The target is a bacterial protein containing a DUF4145 domain, and the sequence used here may be just one domain of it. The binding site is a largely helical surface where hydrophobic side chains lie among charged ones, and the binder is a nanobody.

Target: MDQETVRIFPAPQDVSEDLPERARAYLDQAISSLSAPAGAVMLAASAVDSMLKAKNLTSGGLYARIDEAAKAHLITAEMAQWAHDVRLDANDQRHADDSAPLPDEAQARKCVEFALALGQFMFVLPARVQRGIKSAQGAT

Starting nanobody: QVQLVESGGGLVQAEGSLRLSCLVSGDIPFFLLMGWYRQAPGKQREFVARITIFDKTKYADSVRGRFTISKDNSKKTLYLQMGSLQPEDTAVYYCRLEGSDEYWGQGTQVTVSS

Predicted structure:
Amino acid sequence: MDQETVRIFPAPQDVSEDLPERARAYLDQAISSLSAPAGAVMLAASAVDSMLKAKNLTSGGLYARIDEAAKAHLITAEMAQWAHDVRLDANDQRHADDSAPLPDEAQARKCVEFALALGQFMFVLPARVQRGIKSAQGAT
Amino acid sequence: QVQLVESGGGLVQAEGSLRLSCLVSGDIPFFLLMGWYRQAPGKQREFVARITIFDKTKYADSVRGRFTISKDNSKKTLYLQMGSLQPEDTAVYYCRLEGSDEYWGQGTQVTVSS
């Protein structure tokens, strides 16, 4: 069977087409930079920041805006907790404690995974649902 | 929970081809990238190729132009198409999956005879 015909329909992990362009660019760079974990964490945080801004969540710090997203039902309360658990601010130079460890590669992977999951929940899944609604209305 | 099973290794003559497969079993919601590593006897394990969730590829210089990495998300399978094989490619090839954790397969032997 023609594989290209099968791939016309949305795949389960077709994330790049529905993500905001800046968020995708940050995530792409973060994944390519995992061997420089502090940089990858900063890129993941920048991706999250751009996603929140794309939903008009522009006021306050990153975590405050994530909590607002949960209150607005753009994400679940569990996703908001996950954001706190991965410590997206792990290399924030505003911290005075120079003894705090810099992120390692495993922490960077967790941050990037969170950022991808956030993008899927806030942008990809709603877009897929909307296409499904249009398809069903068009069919009957 | 997550298991990686490599297949497709074997004995091949120089300039021959092989395709390795890595089946991912278990229930993983996401992964960031998958890759292939290899280890020859008495040597350290070395990077061969990886592919990201955005289909961006990277290759070790020693295999660029000869090997092609790909994935099929619906089959949960990673592939390595190996062409123009040389005796120096003889190694155990390992599949790696990276998400929040990392996972390794048990490896598949590739032997290239001269």

Every structure and outcome below is a model's prediction, plausible but never measured. Residues are numbered sequentially along each chain, not by an antibody scheme. Each step changes the template, the best nanobody so far.

At the start, the binder's CDR2 rests Phe54 against a target patch that includes Leu19, Leu27, Ile31 and Leu116. CDR1 and CDR3 meet the target helix running through Arg109, Glu113 and Gln120.

## Step 1: F30E, I53S

The calculation strongly disfavors this pair, and no reliable pose emerges. In the template, CDR1's Phe30 packs against target Glu113, Ala117 and Gln120, while CDR2's Ile53 grazes target Ile31 and Leu116. Both changes remove hydrophobic surface, and a glutamate might also repel Glu113.

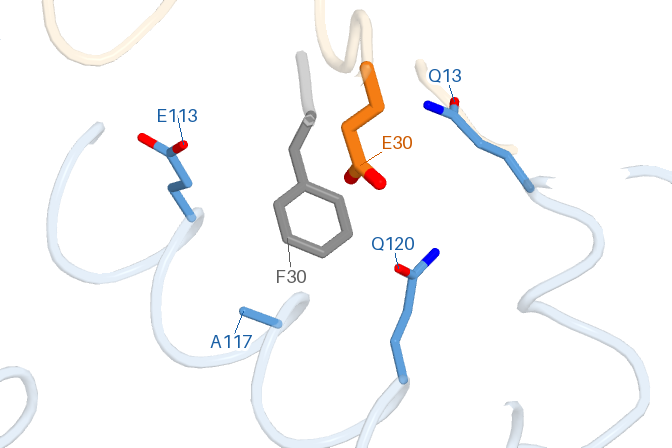
F30E laid onto the template's pose near target Glu113, Ala117 and Gln120, with the old side chain gray, the new one orange and target residues blue. These views use one predicted model apiece and draw its polar contacts as dashes; the discussion ignores those that don't recur across predictions.

## Step 2: L33Y, G99A

These changes are expected to hurt badly, leaving the binder's placement uncertain. Its Leu33 (CDR1) only brushes target Ile31 and Leu34, and its Gly99 (CDR3) brushes target Arg109. Such light contacts do not explain the result.

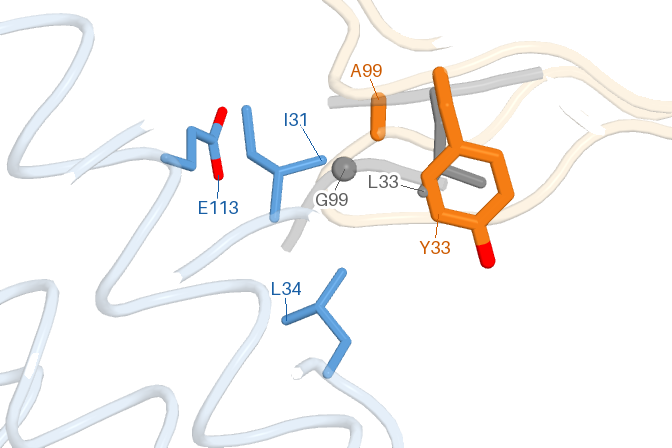
L33Y and G99A beside target Ile31, Leu34 and Glu113.

## Step 3: L33F, R50T

The calculation is essentially indifferent, so the template stays. Binder Phe33 packs more fully on target Ile31 and Leu34, while Thr50 in CDR2 gives up arginine's faint touch on target Ser32. The pose shifts, and binder Lys56 and Glu98 lose packing, which may cancel the gain.

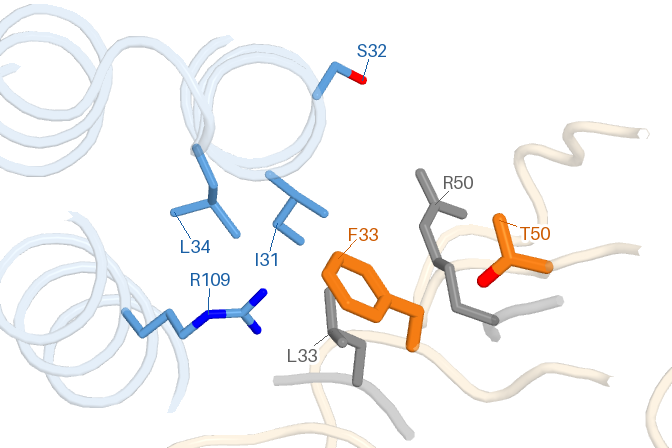
L33F and R50T with target Ile31, Ser32, Leu34 and Arg109.

## Step 4: F30N, T52L

This variant is heavily disfavored and has no dependable pose. Asparagine removes the binder's ring from beside target Ala117, and leucine enlarges CDR2's Thr52, which already packs on target Ile31. Either lost packing or crowding could be responsible.

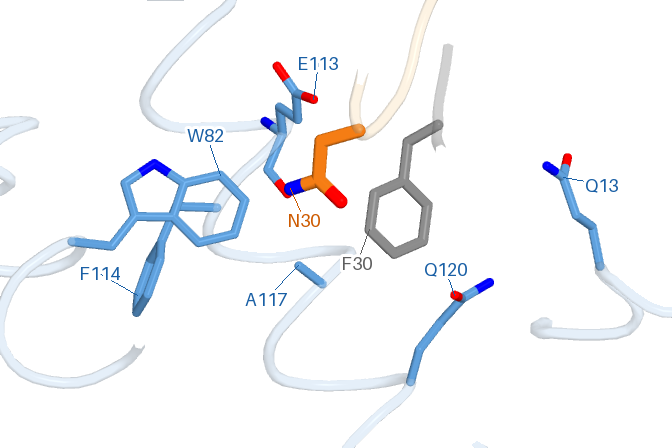
F30N superimposed on the template's pose near target Glu113, Ala117 and Gln120.

## Step 5: P29R, L32Y, S100K

Together these are expected to hurt. In CDR1, Arg29 merely grazes target Phe9, but Tyr32 spreads beyond leucine's reach to target Ile31, Leu34 and Leu116 and hydrogen-bonds to Arg109. Against that, replacing CDR3's Ser100 removes its hydrogen bonds to target Glu113, and binder Lys56 loses its salt bridge to target Asp28. These losses may outweigh the added packing.

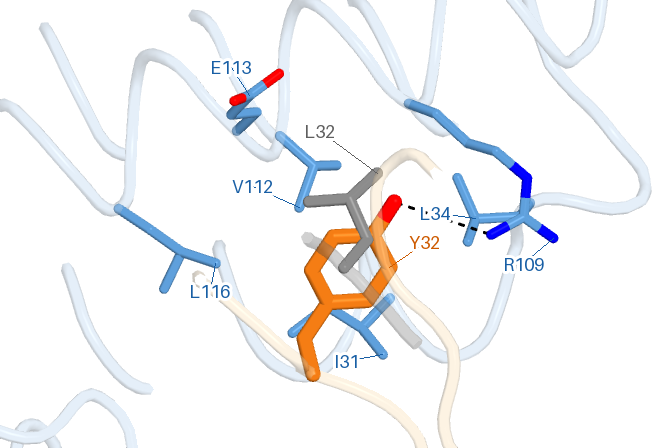
L32Y among target Ile31, Leu34, Arg109, Val112 and Leu116.

## Step 6: R50S, R96Y, S100I

The calculation strongly disfavors the trio and cannot place it with confidence. Binder position 50 had little contact, and replacing CDR3's Arg96 should relieve repulsion from target Arg109. Isoleucine, however, lacks the hydroxyl that binder Ser100 offers target Glu113, a possible cost.

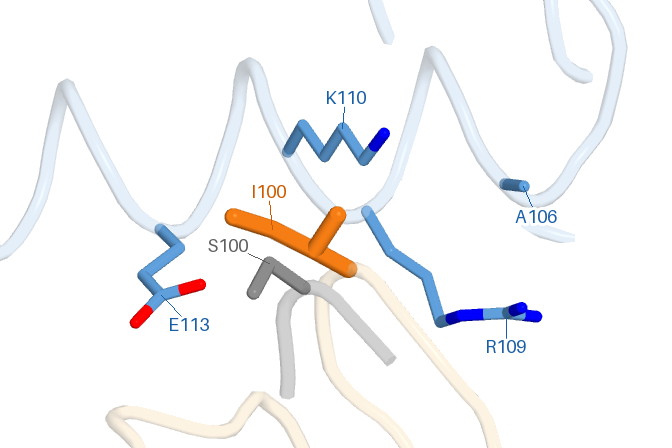
S100I overlaid on the template's pose near target Arg109, Lys110 and Glu113.

## Step 7: L33Y, K56P

A large penalty is expected, with no trustworthy pose. Proline cannot form the salt bridge from binder Lys56 to target Asp28, and may distort CDR2. Binder Tyr33 also appeared in step 2, so it too is suspect.

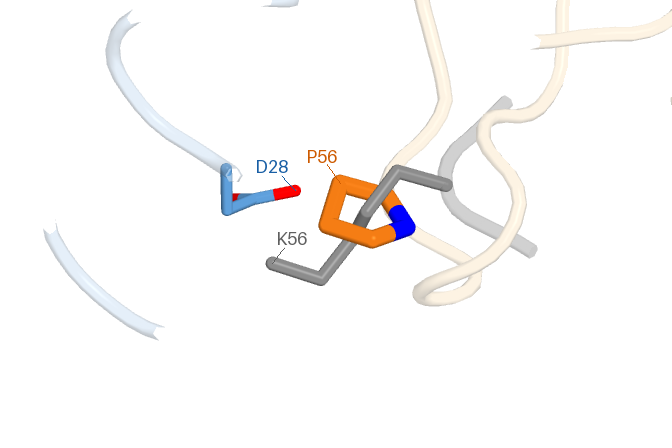
K56P next to target Asp28.

## Step 8: F30S, E98R

The pair is expected neither to help nor to hurt, and is set aside. In a shifted pose, binder Ser30 trades the ring's packing for a hydrogen bond to target Glu113. CDR3's Arg98 pairs with target Glu105 but sits near the like-charged Arg109, glutamate's former partner. One attraction and one repulsion appear simply to swap places.

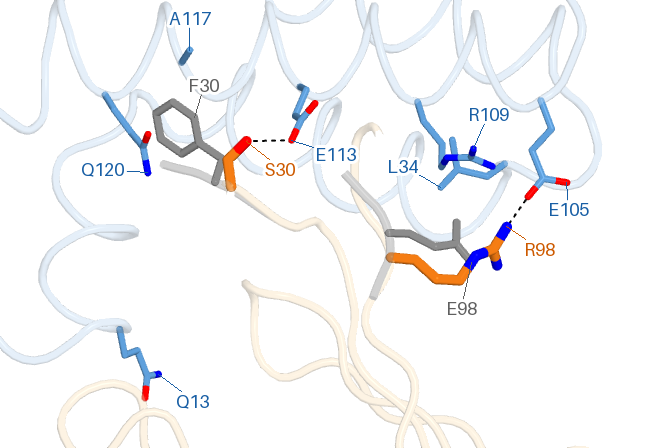
F30S and E98R with target Glu105, Arg109, Glu113 and Ala117.

## Step 9: L32I, G99T

The calculation favors this pair, which becomes the template. Binder Ile32 keeps leucine's packing on target Arg109 and Val112 and adds Ile31, while Thr99 lightly touches target Arg109 and Glu113. Binder Ile53 now packs on target Leu116, although Glu98 loses its salt bridge to target Arg109. A closer hydrophobic fit is a plausible explanation.

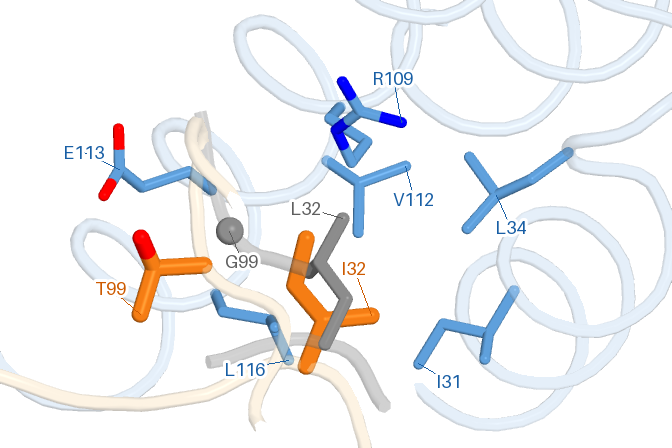
L32I and G99T near target Ile31, Arg109, Val112 and Glu113.

## Step 10: D27N, D55L

Removing these two negative charges is expected to hurt. Binder position 27, in CDR1, has no stable contact before or after. CDR2's Asp55 packs on target Pro12 and leucine does not, so added hydrophobicity buys no contact here.

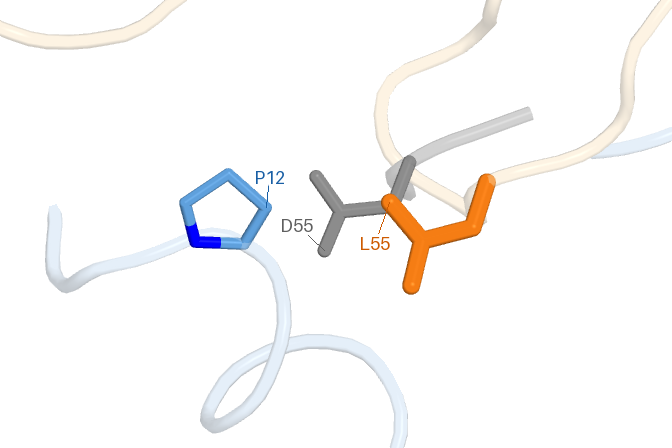
D55L near target Pro12.

## Step 11: I32V, T99A

Shrinking both side chains is strongly disfavored, and the pose becomes unreliable. Valine may fall short of the binder's Ile32 contacts with target Ile31, Arg109 and Val112. Binder Ala99 accompanied a similar result in step 2, but neither change is tested alone.

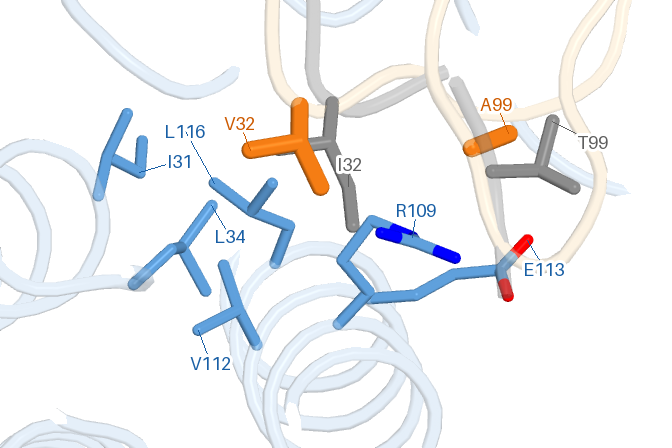
I32V and T99A near target Ile31, Arg109, Val112 and Glu113.

## Step 12: F30Y, I32L

The calculation disfavors this combination. Binder Tyr30 hydrogen-bonds to target Glu113 and packs on Leu116 instead of Ala117, while Leu32 keeps isoleucine's partners. Binder Phe54 loses target Leu116, suggesting that the new ring competes for it.

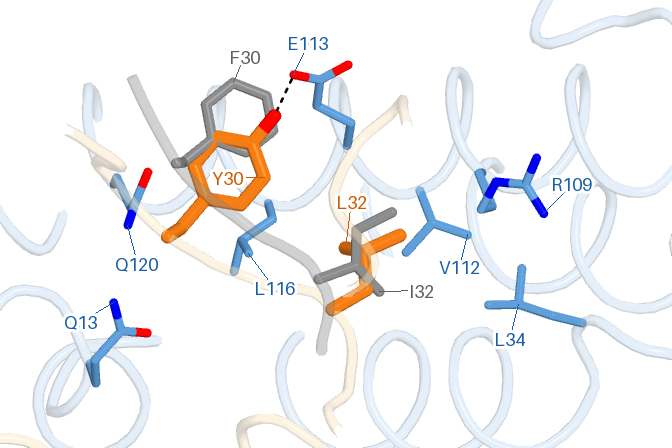
F30Y and I32L with target Arg109, Val112, Glu113 and Leu116.

## Step 13: L33P, I53V

These are expected to hurt severely, and no pose is convincing. Binder Leu33 hardly meets target Ile31, but proline removes a backbone hydrogen-bond donor and could disturb the fold. Valine shortens the binder side chain resting on target Leu116.

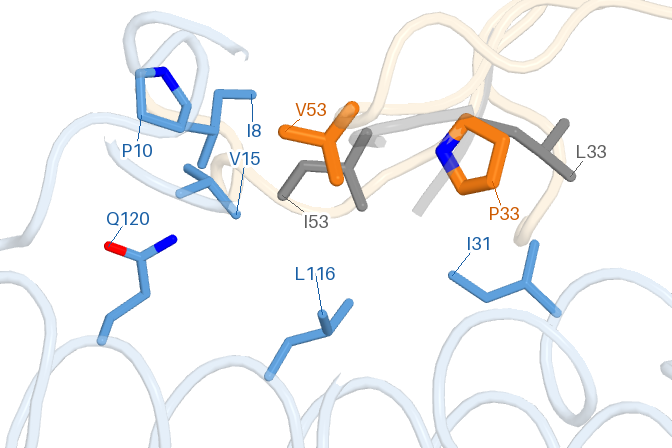
I53V and L33P laid onto the template's pose near target Val15, Ile31 and Leu116.

## Step 14: I28T, R50V

This variant is disfavored. CDR1's Ile28 packs on target Ile8, whereas threonine only skims target Phe9, and binder Val50 has no lasting contact. Binder Glu98 regains its salt bridge, but Phe30 leaves target Glu113 and Phe54 leaves target Leu116. The lost packing probably matters more.

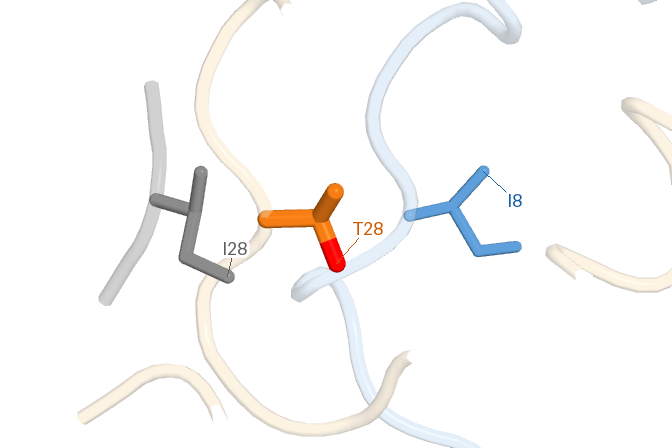
I28T beside target Ile8.

## Step 15: P29L, F30V

Here the changes are expected to help, and both enter the template. Binder Pro29 only grazed target Val6 and Arg7, but in a shifted pose leucine packs on target Phe9 and Trp82. Binder Val30 lies against target Glu113, Leu116 and Gln120. Leucine suits those aromatic rings, and its smaller neighbor may let the loop settle.

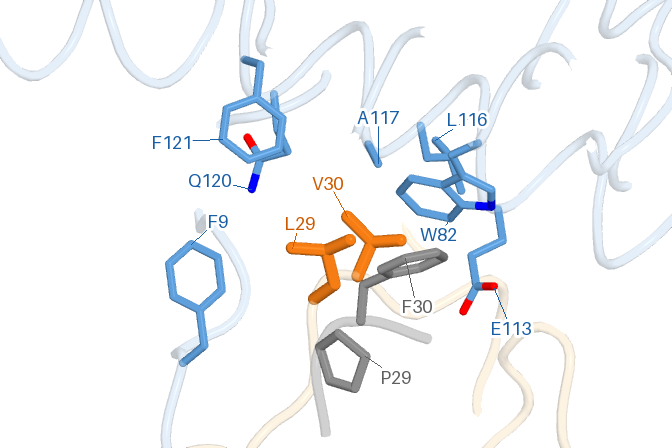
P29L and F30V with target Phe9, Trp82, Glu113, Leu116 and Gln120.

## Step 16: F31Y, I53V, K58E

The calculation favors all three together, and they are carried forward. Binder Tyr31 (CDR1) still just touches target Leu116, Val53 still packs on it, and position 58 (CDR2) remains out of steady contact. Binder Glu98 recovers its salt bridge to target Arg109, but the contacts otherwise explain little. Since valine is tolerated here, proline looks the likelier problem in step 13.

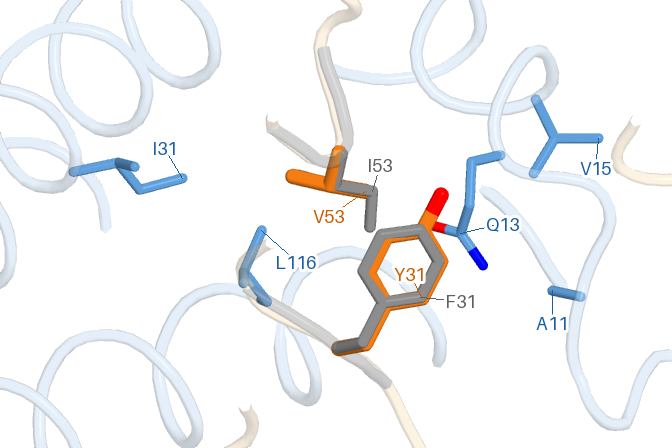
I53V and F31Y near target Val15, Ile31 and Leu116.

## Step 17: L33F, D101E

No appreciable change is expected, so the template stands. Binder Phe33 gains a faint touch on target Leu34, and CDR3 position 101 makes no steady contact with either side chain. Binder Val24, Tyr31 and Asn73 gain packing on target Phe9, without evident benefit.

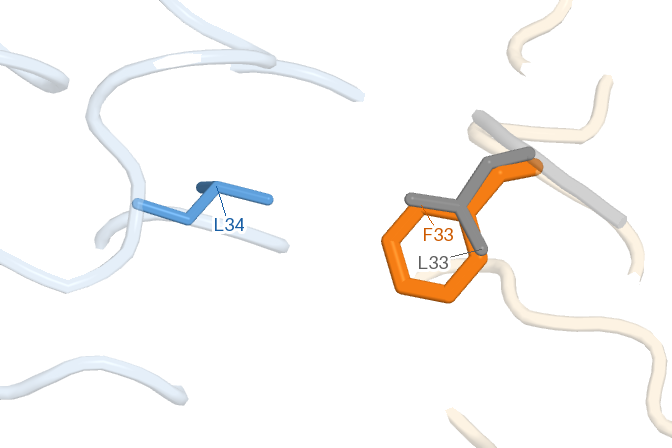
L33F beside target Leu34.

## What the target wants

The best design comes from step 16 and carries P29L, F30V, F31Y, L32I, I53V, K58E and G99T. The calculation strongly favors it over the start and models its interface with confidence.

Final nanobody: QVQLVESGGGLVQAEGSLRLSCLVSGDILVYILMGWYRQAPGKQREFVARITVFDKTEYADSVRGRFTISKDNSKKTLYLQMGSLQPEDTAVYYCRLETSDEYWGQGTQVTVSS

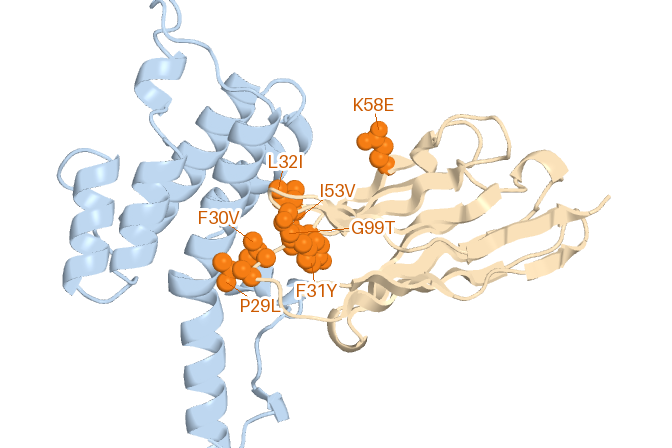
The final complex, with the target pale blue, the binder pale orange and side chains that differ from the start as orange spheres.

The predictions favor hydrophobic packing across the site. Binder Leu29 meets target Phe9, Trp82, Ala117 and Phe121, with compact Val30 beside it on target Leu116 and Ala117. Binder Ile32 bridges target Ile31 and Val112, and Val53 rests on target Leu116. Binder Phe54, never varied, keeps its ring on target Leu19, Leu27, Ile31 and Leu116.

Around this core, the favored designs keep matched polar partners: binder Lys56 for target Asp28, Glu98 for target Arg109, and Ser100, with its hydrogen bonds, for target Glu113.

Because every change came with others, the warnings are inferences. The predictions argue against tyrosine or proline at binder position 33, alanine at 99, proline at 56, glutamate or asparagine at 30, and larger side chains that give up the hydroxyl at 100.